A tyrosine on a loop near the N terminus of the target, flagellar assembly factor FliW, is the landmark of this binding site. The starting design, a 94-residue minibinder, gathers side chains around it and hydrogen-bonds to its backbone.

Target sequence: MEIQTQYFGNISCSENELIHFSDGLFGFTHLKNYVPLAFQDNSDALICLQSVEDFHVSFILMNPFQLYADYAPVLSEEDRKFLNVSQDEDGISYYVICVIHDSMDQSTVNLKCPIAVNVENREARQVILDNPLYQFRHLIKDFVKKGD

Starting binder sequence: MSYEEKKEKIGLIRMLLLFLQALVEGDEEGVEERMEAFENGEVSLFIYDDYPEYPEYPEYPEYYEFYNEEYLLSFSYETALEWVREWGRRFLRR

The two are predicted to dock like this:
């Protein structure tokens, strides 16, 4: 299929490259199908999640484990059942939505509500974690490695 | 914003995001490469020729803060260069 994207021009993608959100994303529940686009081959530290149904809708996602190695999302029983994953084999990829402000010191990631993707069937859900340490807005600057 | 202005801005946005990616990965060579590209004004490297004509921003509910386009399109080259310099220097100092 041919799709228009915000940051990659017009691209051709197949249906097996899509990620399906049966409930949509928070605030965008009517948009179900997205194509994940890497900014550099073989890197998933940053991904653009582009709606194939609305050109104007895309999200910048971070691999949360690249940003914060101790990130420990725990899916609820309901979310595990929804995503059809076993407890012994974690076939889930996690990504977090970031908001890039015009001042980088104000840019944030949402560690409380990651996107969980079942890698086998590419079904996904934005979930809400119970861990009180995770907030909707964590400053990205607090996680970036600093030199001495 | 005109179609050509939008294309140039997208090049700047992609350069910024590639720099952020290098920071997050801890890729020292990538950080240095992106800093040098910004210093040299090479922000147009990722302009695609066949972008669709792009209407004004659609209206979305107040939760649109999860939507990056407004903030990313507000970057000027000068603002991006300051951002890249500050964070690149912090990262490369050990």
């Amino acid at each position: 299929m041919e799709i228009q994207t915000q940051y990659f021009g017009n691209i051709s993608c197949s249906e097996n490259e899509l990620i399906h959100f049966s409930d949509g994303l928070f605030g965008f529940t009517h948009l179900k199908n997205y194509v994940p686009l890497a900014f550099q081959d073989n890197s998933d530290a940053l991904i653009c999640l582009q709606s194939v149904e609305d050109f104007h809708v895309s999200f910048i996602l971070m691999n949360p484990f690249q940003l914060y190695a101790d990130y420990a999302p725990v899916l609820s029983e309901e979310d595990r059942k929804f995503l059809n994953v076993s407890q012994d084999e974690d076939g889930i990829s996690y990504y977090v939505i970031c908001v890039i402000h015009d001042s980088m010191d104000q840019s944030t990631v949402n560690l409380k509500c990651p996107i969980a993707v079942n890698v086998e069937n590419r079904e996904a859900r934005q979930v809400i974690l119970d861990n009180p340490l995770y907030q909707f807005r964590h400053l990205i600057k607090d996680f970036v490695k600093k030199g001495d | 914003m005109s179609y050509e202005e939008k294309k140039e801005k997208i090049g700047l946005i992609r350069m910024l995001l590639l720099f952020l990616q290098a920071l997050v990965e801890g890729d020292e060579e990538g950080v240095e490469e992106r800093m040098e590209a910004f210093e040299n004004g090479e922000v147009s490297l990722f302009i695609y020729d066949d972008y669709p004509e792009y209407p004004e921003y659609p209206e979305y509910p107040e939760y649109y803060e999860f939507y990056n386009e407004e903030y990313l399109l507000s970057f000027s080259y000068e603002t991006a260069l300051e951002w890249v310099r500050e964070w690149g220097r912090r990262f490369l100092r050990r």

That tyrosine is the target's Tyr7. The binder's first helix runs past it and across a hydrophobic patch formed by target Phe39, Leu46, Ile60 and Met62, while its later helices meet the target's stretch from Cys98 to Asp105. All structures and binding outcomes here are computational predictions, not measurements.

The first variant puts lysine in place of Phe75, in a binder loop, and is predicted to bind worse than the start. The ring rests against target His101 and Asp102, whereas lysine hydrogen-bonds to their backbones and packs only against Asp102. Polar groups must shed water to pair up, so the new bonds may not repay the lost packing.

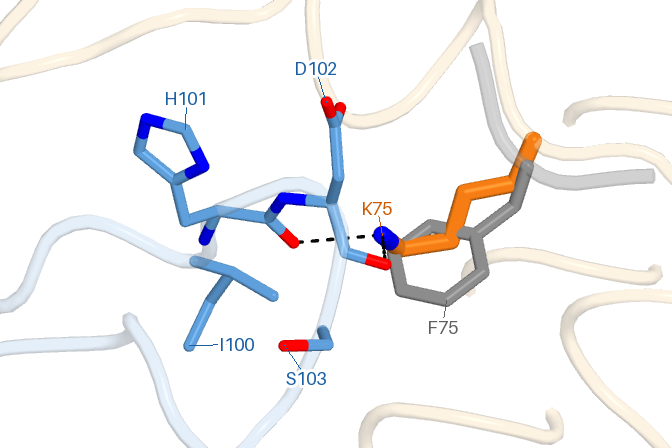
Lysine in place of Phe75 near target His101 and Asp102, with the old side chain gray, the new one orange and target residues blue. Each close-up shows one of several predicted models, with close polar atoms joined by dashes; some don't hold up in repeat predictions, and the text doesn't count them.

Phenylalanine in place of Leu17, on the first helix, also ranks worse than the start. Leucine touches target Phe39 and Ile60, and the ring adds Tyr7 and Leu46. However, binder Gln21 loses its own contact with target Leu46, suggesting that the two neighbors compete for room.

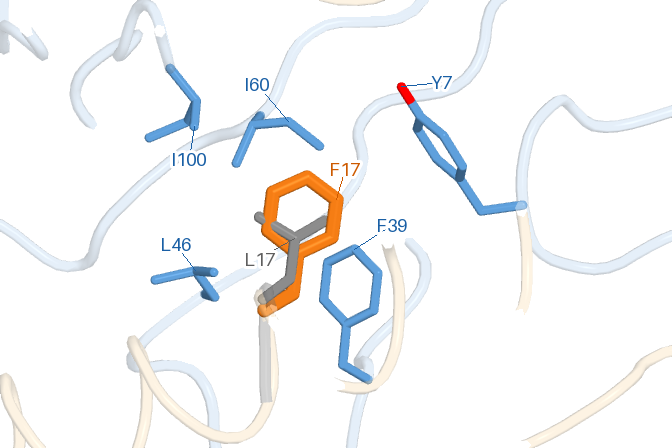
Phenylalanine in place of Leu17 among target Tyr7, Phe39, Leu46 and Ile60.

Combining phenylalanine in place of Leu17, isoleucine in place of Gln21 and glycine in place of Arg93 gives a predicted gain. The ring now lies against target Phe39, Leu46, Ile60 and Ile100. One helical turn along, isoleucine gives up glutamine's hydrogen bonds to target Gln40 and Ser43 and nestles against Gln40, Ala45 and Leu46. Position 93, in the binder's tail, only grazes the target either way. A nonpolar neighbor may suit the ring better, though no substitution can be credited alone. All three carry forward in the best design so far.

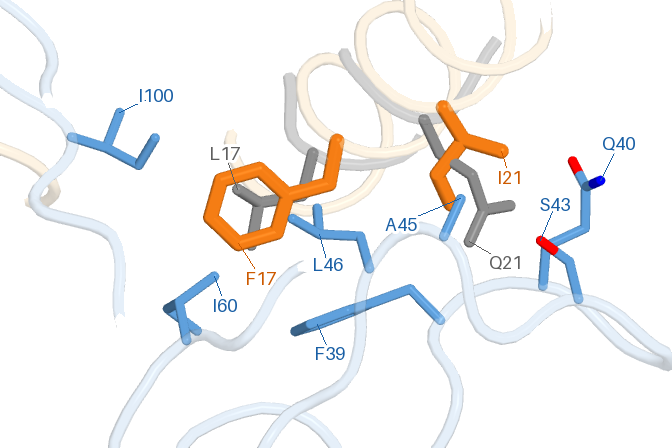
Isoleucine in place of Gln21 and phenylalanine in place of Leu17, with target Phe39, Gln40, Leu46 and Ile60.

On this new background, aspartate in place of Glu25 with serine in place of Gly93 is predicted to diminish binding. The first-helix glutamate hydrogen-bonds to target Ser43 and touches Ala45; aspartate, perhaps too short to do the same, bonds to Gln66 instead. The tail serine finds no lasting partner.

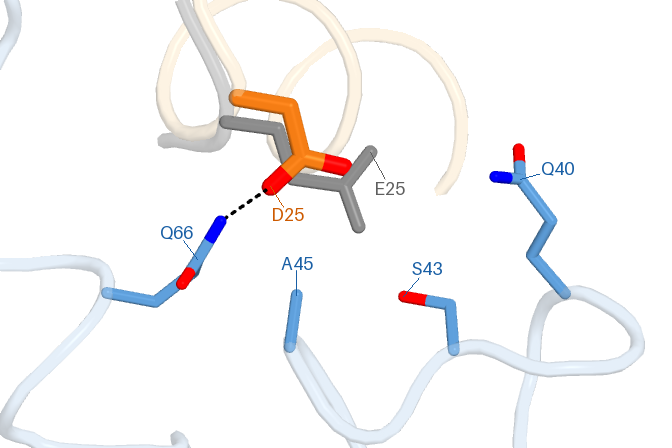
Aspartate in place of Glu25 beside target Ser43, Ala45 and Gln66.

A variant with alanine in place of Leu23 and lysine in place of Arg34 is expected to be a weaker binder. Trimming the first-helix leucine removes its contact with target Val144, and on the second helix lysine loses arginine's faint touch on target Gln40. The missing hydrophobic contact is a plausible cause, although hydrogen bonds also change elsewhere.

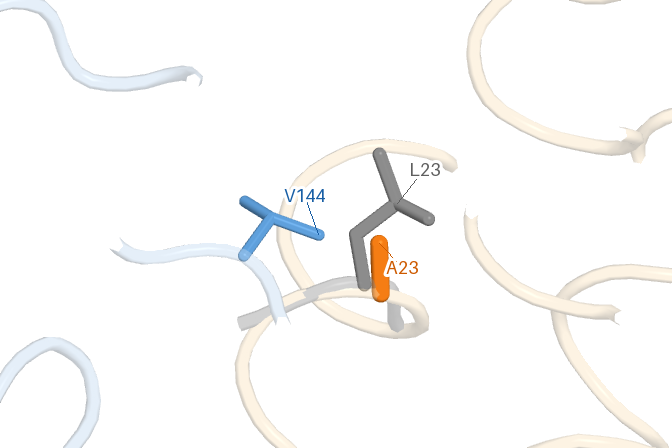
Alanine in place of Leu23 opposite target Val144.

Glutamate in place of Phe66, on the third helix, leaves predicted binding about the same and is not kept. The ring only brushes target Cys98, Val99 and Arg137, while glutamate forms a salt bridge with Arg137. Water competes well for charged groups, which may explain why the bridge adds so little.

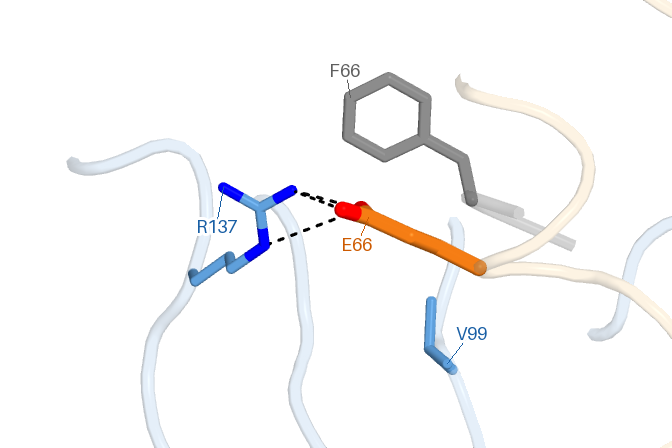
Glutamate in place of Phe66 near target Val99 and Arg137.

Arginine in place of Leu16, leucine in place of Pro52 and phenylalanine in place of Tyr57 together bring a large predicted loss. On the first helix, arginine trades a slight contact with target Met104 for a salt bridge to Asp102. The two loop positions let go of target Gln4, Phe55 and His56, the binder shifts, and its Tyr51 leaves target Tyr7. Removing a rigid proline may reshape the loop, but the causes cannot be separated.

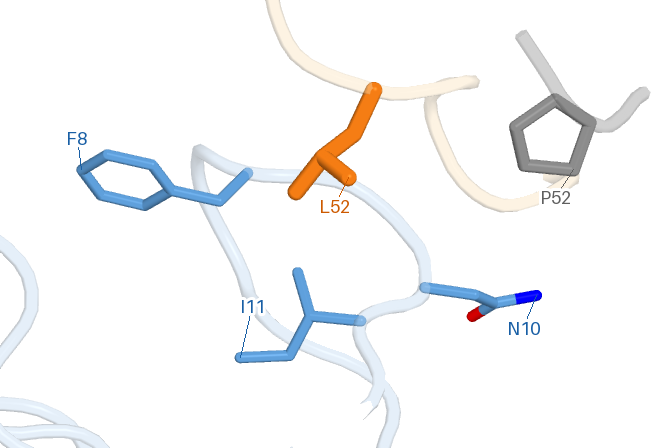
Leucine in place of Pro52 near target Phe8, Asn10 and Ile11, with the old binder laid onto the new pose.

With alanine in place of Pro52 and isoleucine in place of Tyr67, both in loops, the design ranks worse. Alanine lacks proline's contacts with target Gln4 and Phe55. Isoleucine keeps tyrosine's contact with target Phe28 but misses Phe59 and Ile97. Thinner packing, or a looser loop, could account for the result.

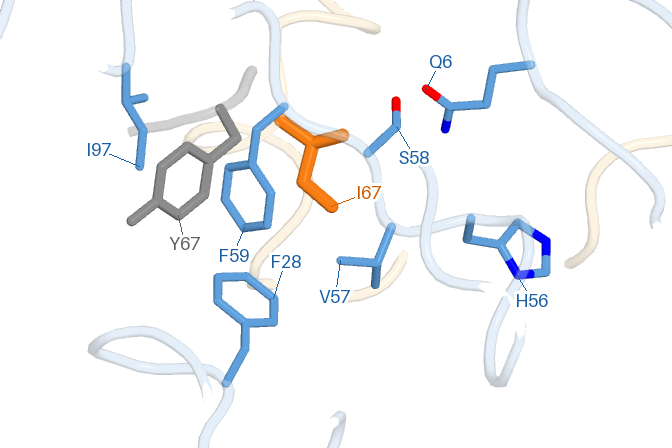
Isoleucine in place of Tyr67 among target Phe28, Phe59 and Ile97.

Aspartate in place of Phe17 with leucine in place of Phe66 is predicted to bind far worse. The binder can no longer be placed reliably, so its new contacts are unknown. Because position 66 has already tolerated glutamate, suspicion falls on position 17, where a charge would face the target's nonpolar Phe39, Leu46, Ile60 and Ile100.

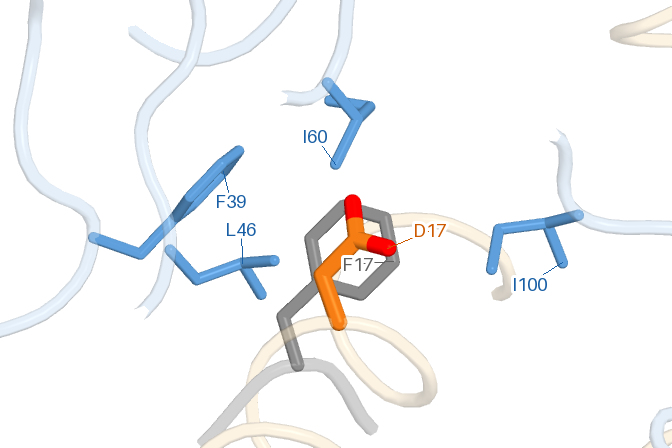
Aspartate in place of Phe17, with target Phe39, Leu46, Ile60 and Ile100.

Glutamine in place of Ile21 and glycine in place of Ser74 produce a predicted loss. Glutamine recovers its hydrogen bonds to target Gln40 and Ser43 but gives up isoleucine's packing against Gln40 and Ala45. This fits the idea that binder Phe17 prefers a nonpolar neighbor. Yet glycine, which loses serine's marginal contact with target Asp102, could also loosen the fourth helix.

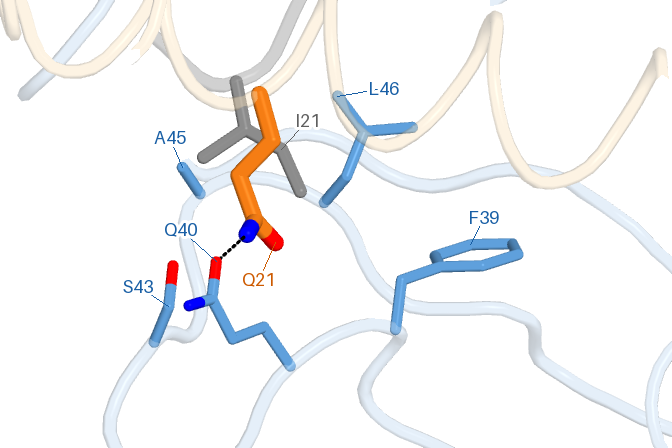
Glutamine in place of Ile21 beside target Gln40, Ser43, Ala45 and Leu46.

Leucine in place of Tyr51 with valine in place of Tyr67 ranks level with the best design so far, which stays as it is. Leucine forfeits a hydrogen bond to the backbone of target Tyr7 and packing along Tyr7, Phe8 and Gly9, retaining just a trace of contact with Gly9. Valine touches only target Phe28. The contacts do not explain why these loop tyrosines can be spared.

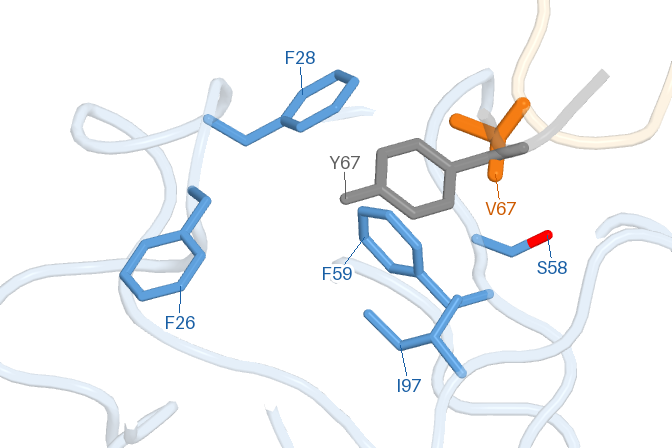
Valine in place of Tyr67 near target Phe28, Phe59 and Ile97.

Lysine in place of Ser74 together with leucine in place of Phe75 is predicted to boost binding, and both carry forward. Sitting where the fourth helix ends, both new side chains merely skim target Asp102, whereas the old ring lay against Asp102 and Met104. Elsewhere, binder Leu20 gains contact with target Met104, and binder Ile21 with target Phe39. That repacking may help, as may a positive charge near the aspartate.

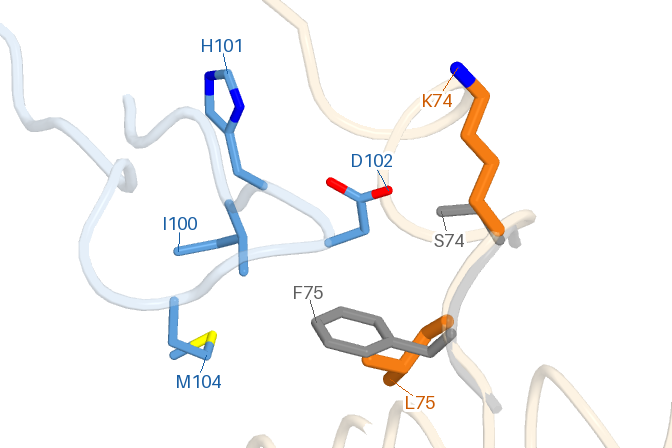
Leucine in place of Phe75 and lysine in place of Ser74, near target Asp102 and Met104.

Methionine in place of Glu25, methionine in place of Pro52 and isoleucine in place of Glu69 are expected to make a weaker binder. Position 25 keeps target Ala45 but loses the hydrogen bond to Ser43, while position 52 keeps its partners. On the fourth helix, isoleucine engages target Gln6 and Tyr7 more closely than glutamate does. The lost bond or the lost proline may outweigh that closer fit.

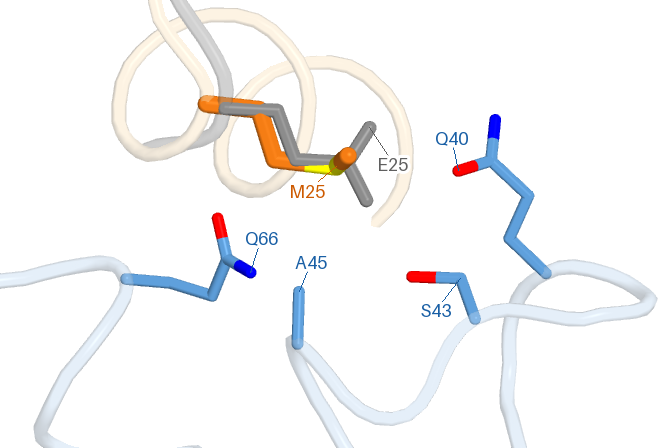
Methionine in place of Glu25 beside target Ser43 and Ala45.

Glutamine in place of Trp83, on the fifth helix, ranks better and joins the best design so far. Like tryptophan, it lies against target Ser103 and Met104, but it also hydrogen-bonds to the backbone of Asp102 and Met104. The predicted gain belongs to this substitution alone, probably because the amide adds bonds while preserving local packing.

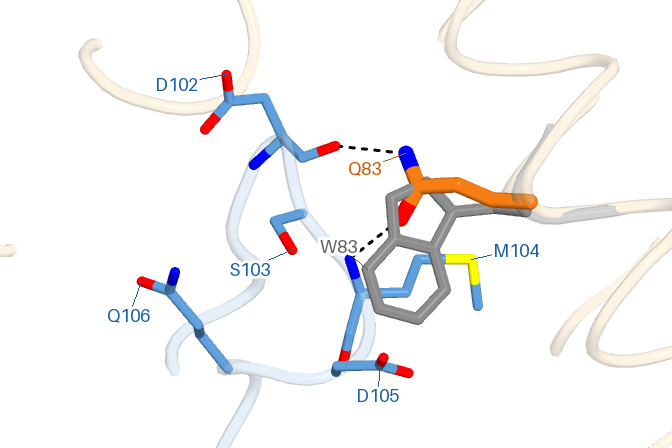
Glutamine in place of Trp83 alongside target Asp102, Ser103 and Met104.

Proline in place of Phe17 causes a large predicted loss. No trustworthy bound arrangement emerges. Proline removes the ring from the target's hydrophobic patch and, having no backbone amide hydrogen, probably disrupts the first helix too.

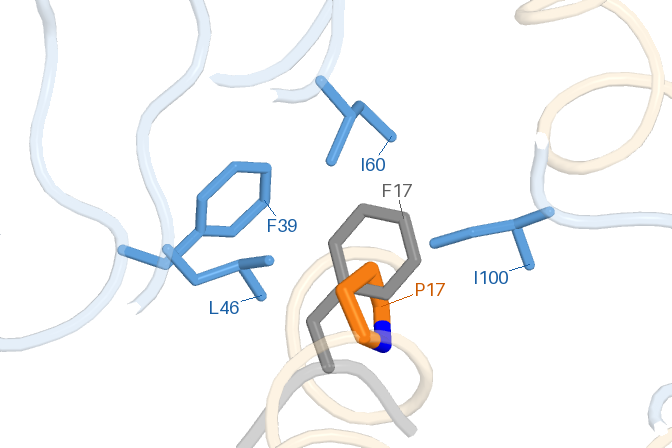
Proline in place of Phe17, with target Phe39, Leu46, Ile60 and Ile100.

Tyrosine in place of Arg14, on the first helix, ranks far worse. Arginine lies along target Tyr7 and Phe8 and hydrogen-bonds to the Tyr7 backbone. The new ring keeps target Phe8 but turns to Phe39, touching it and bonding to its backbone. Arginine's hold on the target's Tyr7 loop seems to be worth much more than this replacement.

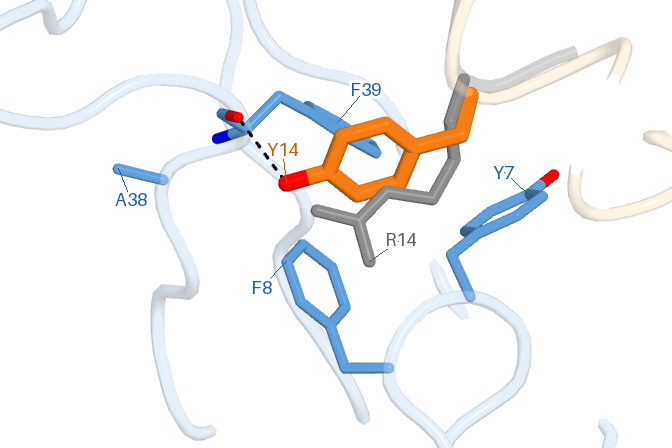
Tyrosine in place of Arg14 among target Tyr7, Phe8 and Phe39.

The best design overall carries Phe17, Ile21, Lys74, Leu75, Gln83 and Gly93. It is predicted to bind far better than the start, and its interface is modelled with confidence.

Final binder sequence: MSYEEKKEKIGLIRMLFLFLIALVEGDEEGVEERMEAFENGEVSLFIYDDYPEYPEYPEYPEYYEFYNEEYLLKLSYETALEQVREWGRRFLGR

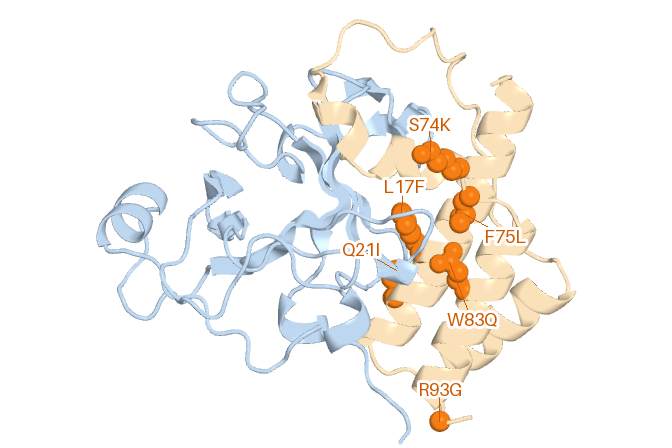
The final complex, with the target pale blue, the binder pale orange and side chains that differ from the start as orange spheres.

Against FliW, the predictions favor an intact first helix, with Arg14 holding the target's Tyr7 loop and the nonpolar pair Phe17 and Ile21 covering the patch around target Phe39 and Leu46. Combined substitutions suggest, less firmly, keeping the binder's hydrophobic Leu23, hydrogen-bonding Glu25 and rigid Pro52. Near target Asp102 and Met104, they favor lysine and leucine together at binder positions 74 and 75, while a glutamine that reaches the target backbone is preferred at 83 in its own right. Binder positions 51, 66 and 67 appear more forgiving. The predictions argue against aspartate or proline at 17, phenylalanine there beside glutamine at 21, tyrosine at 14, and assuming that a new polar contact will repay lost packing.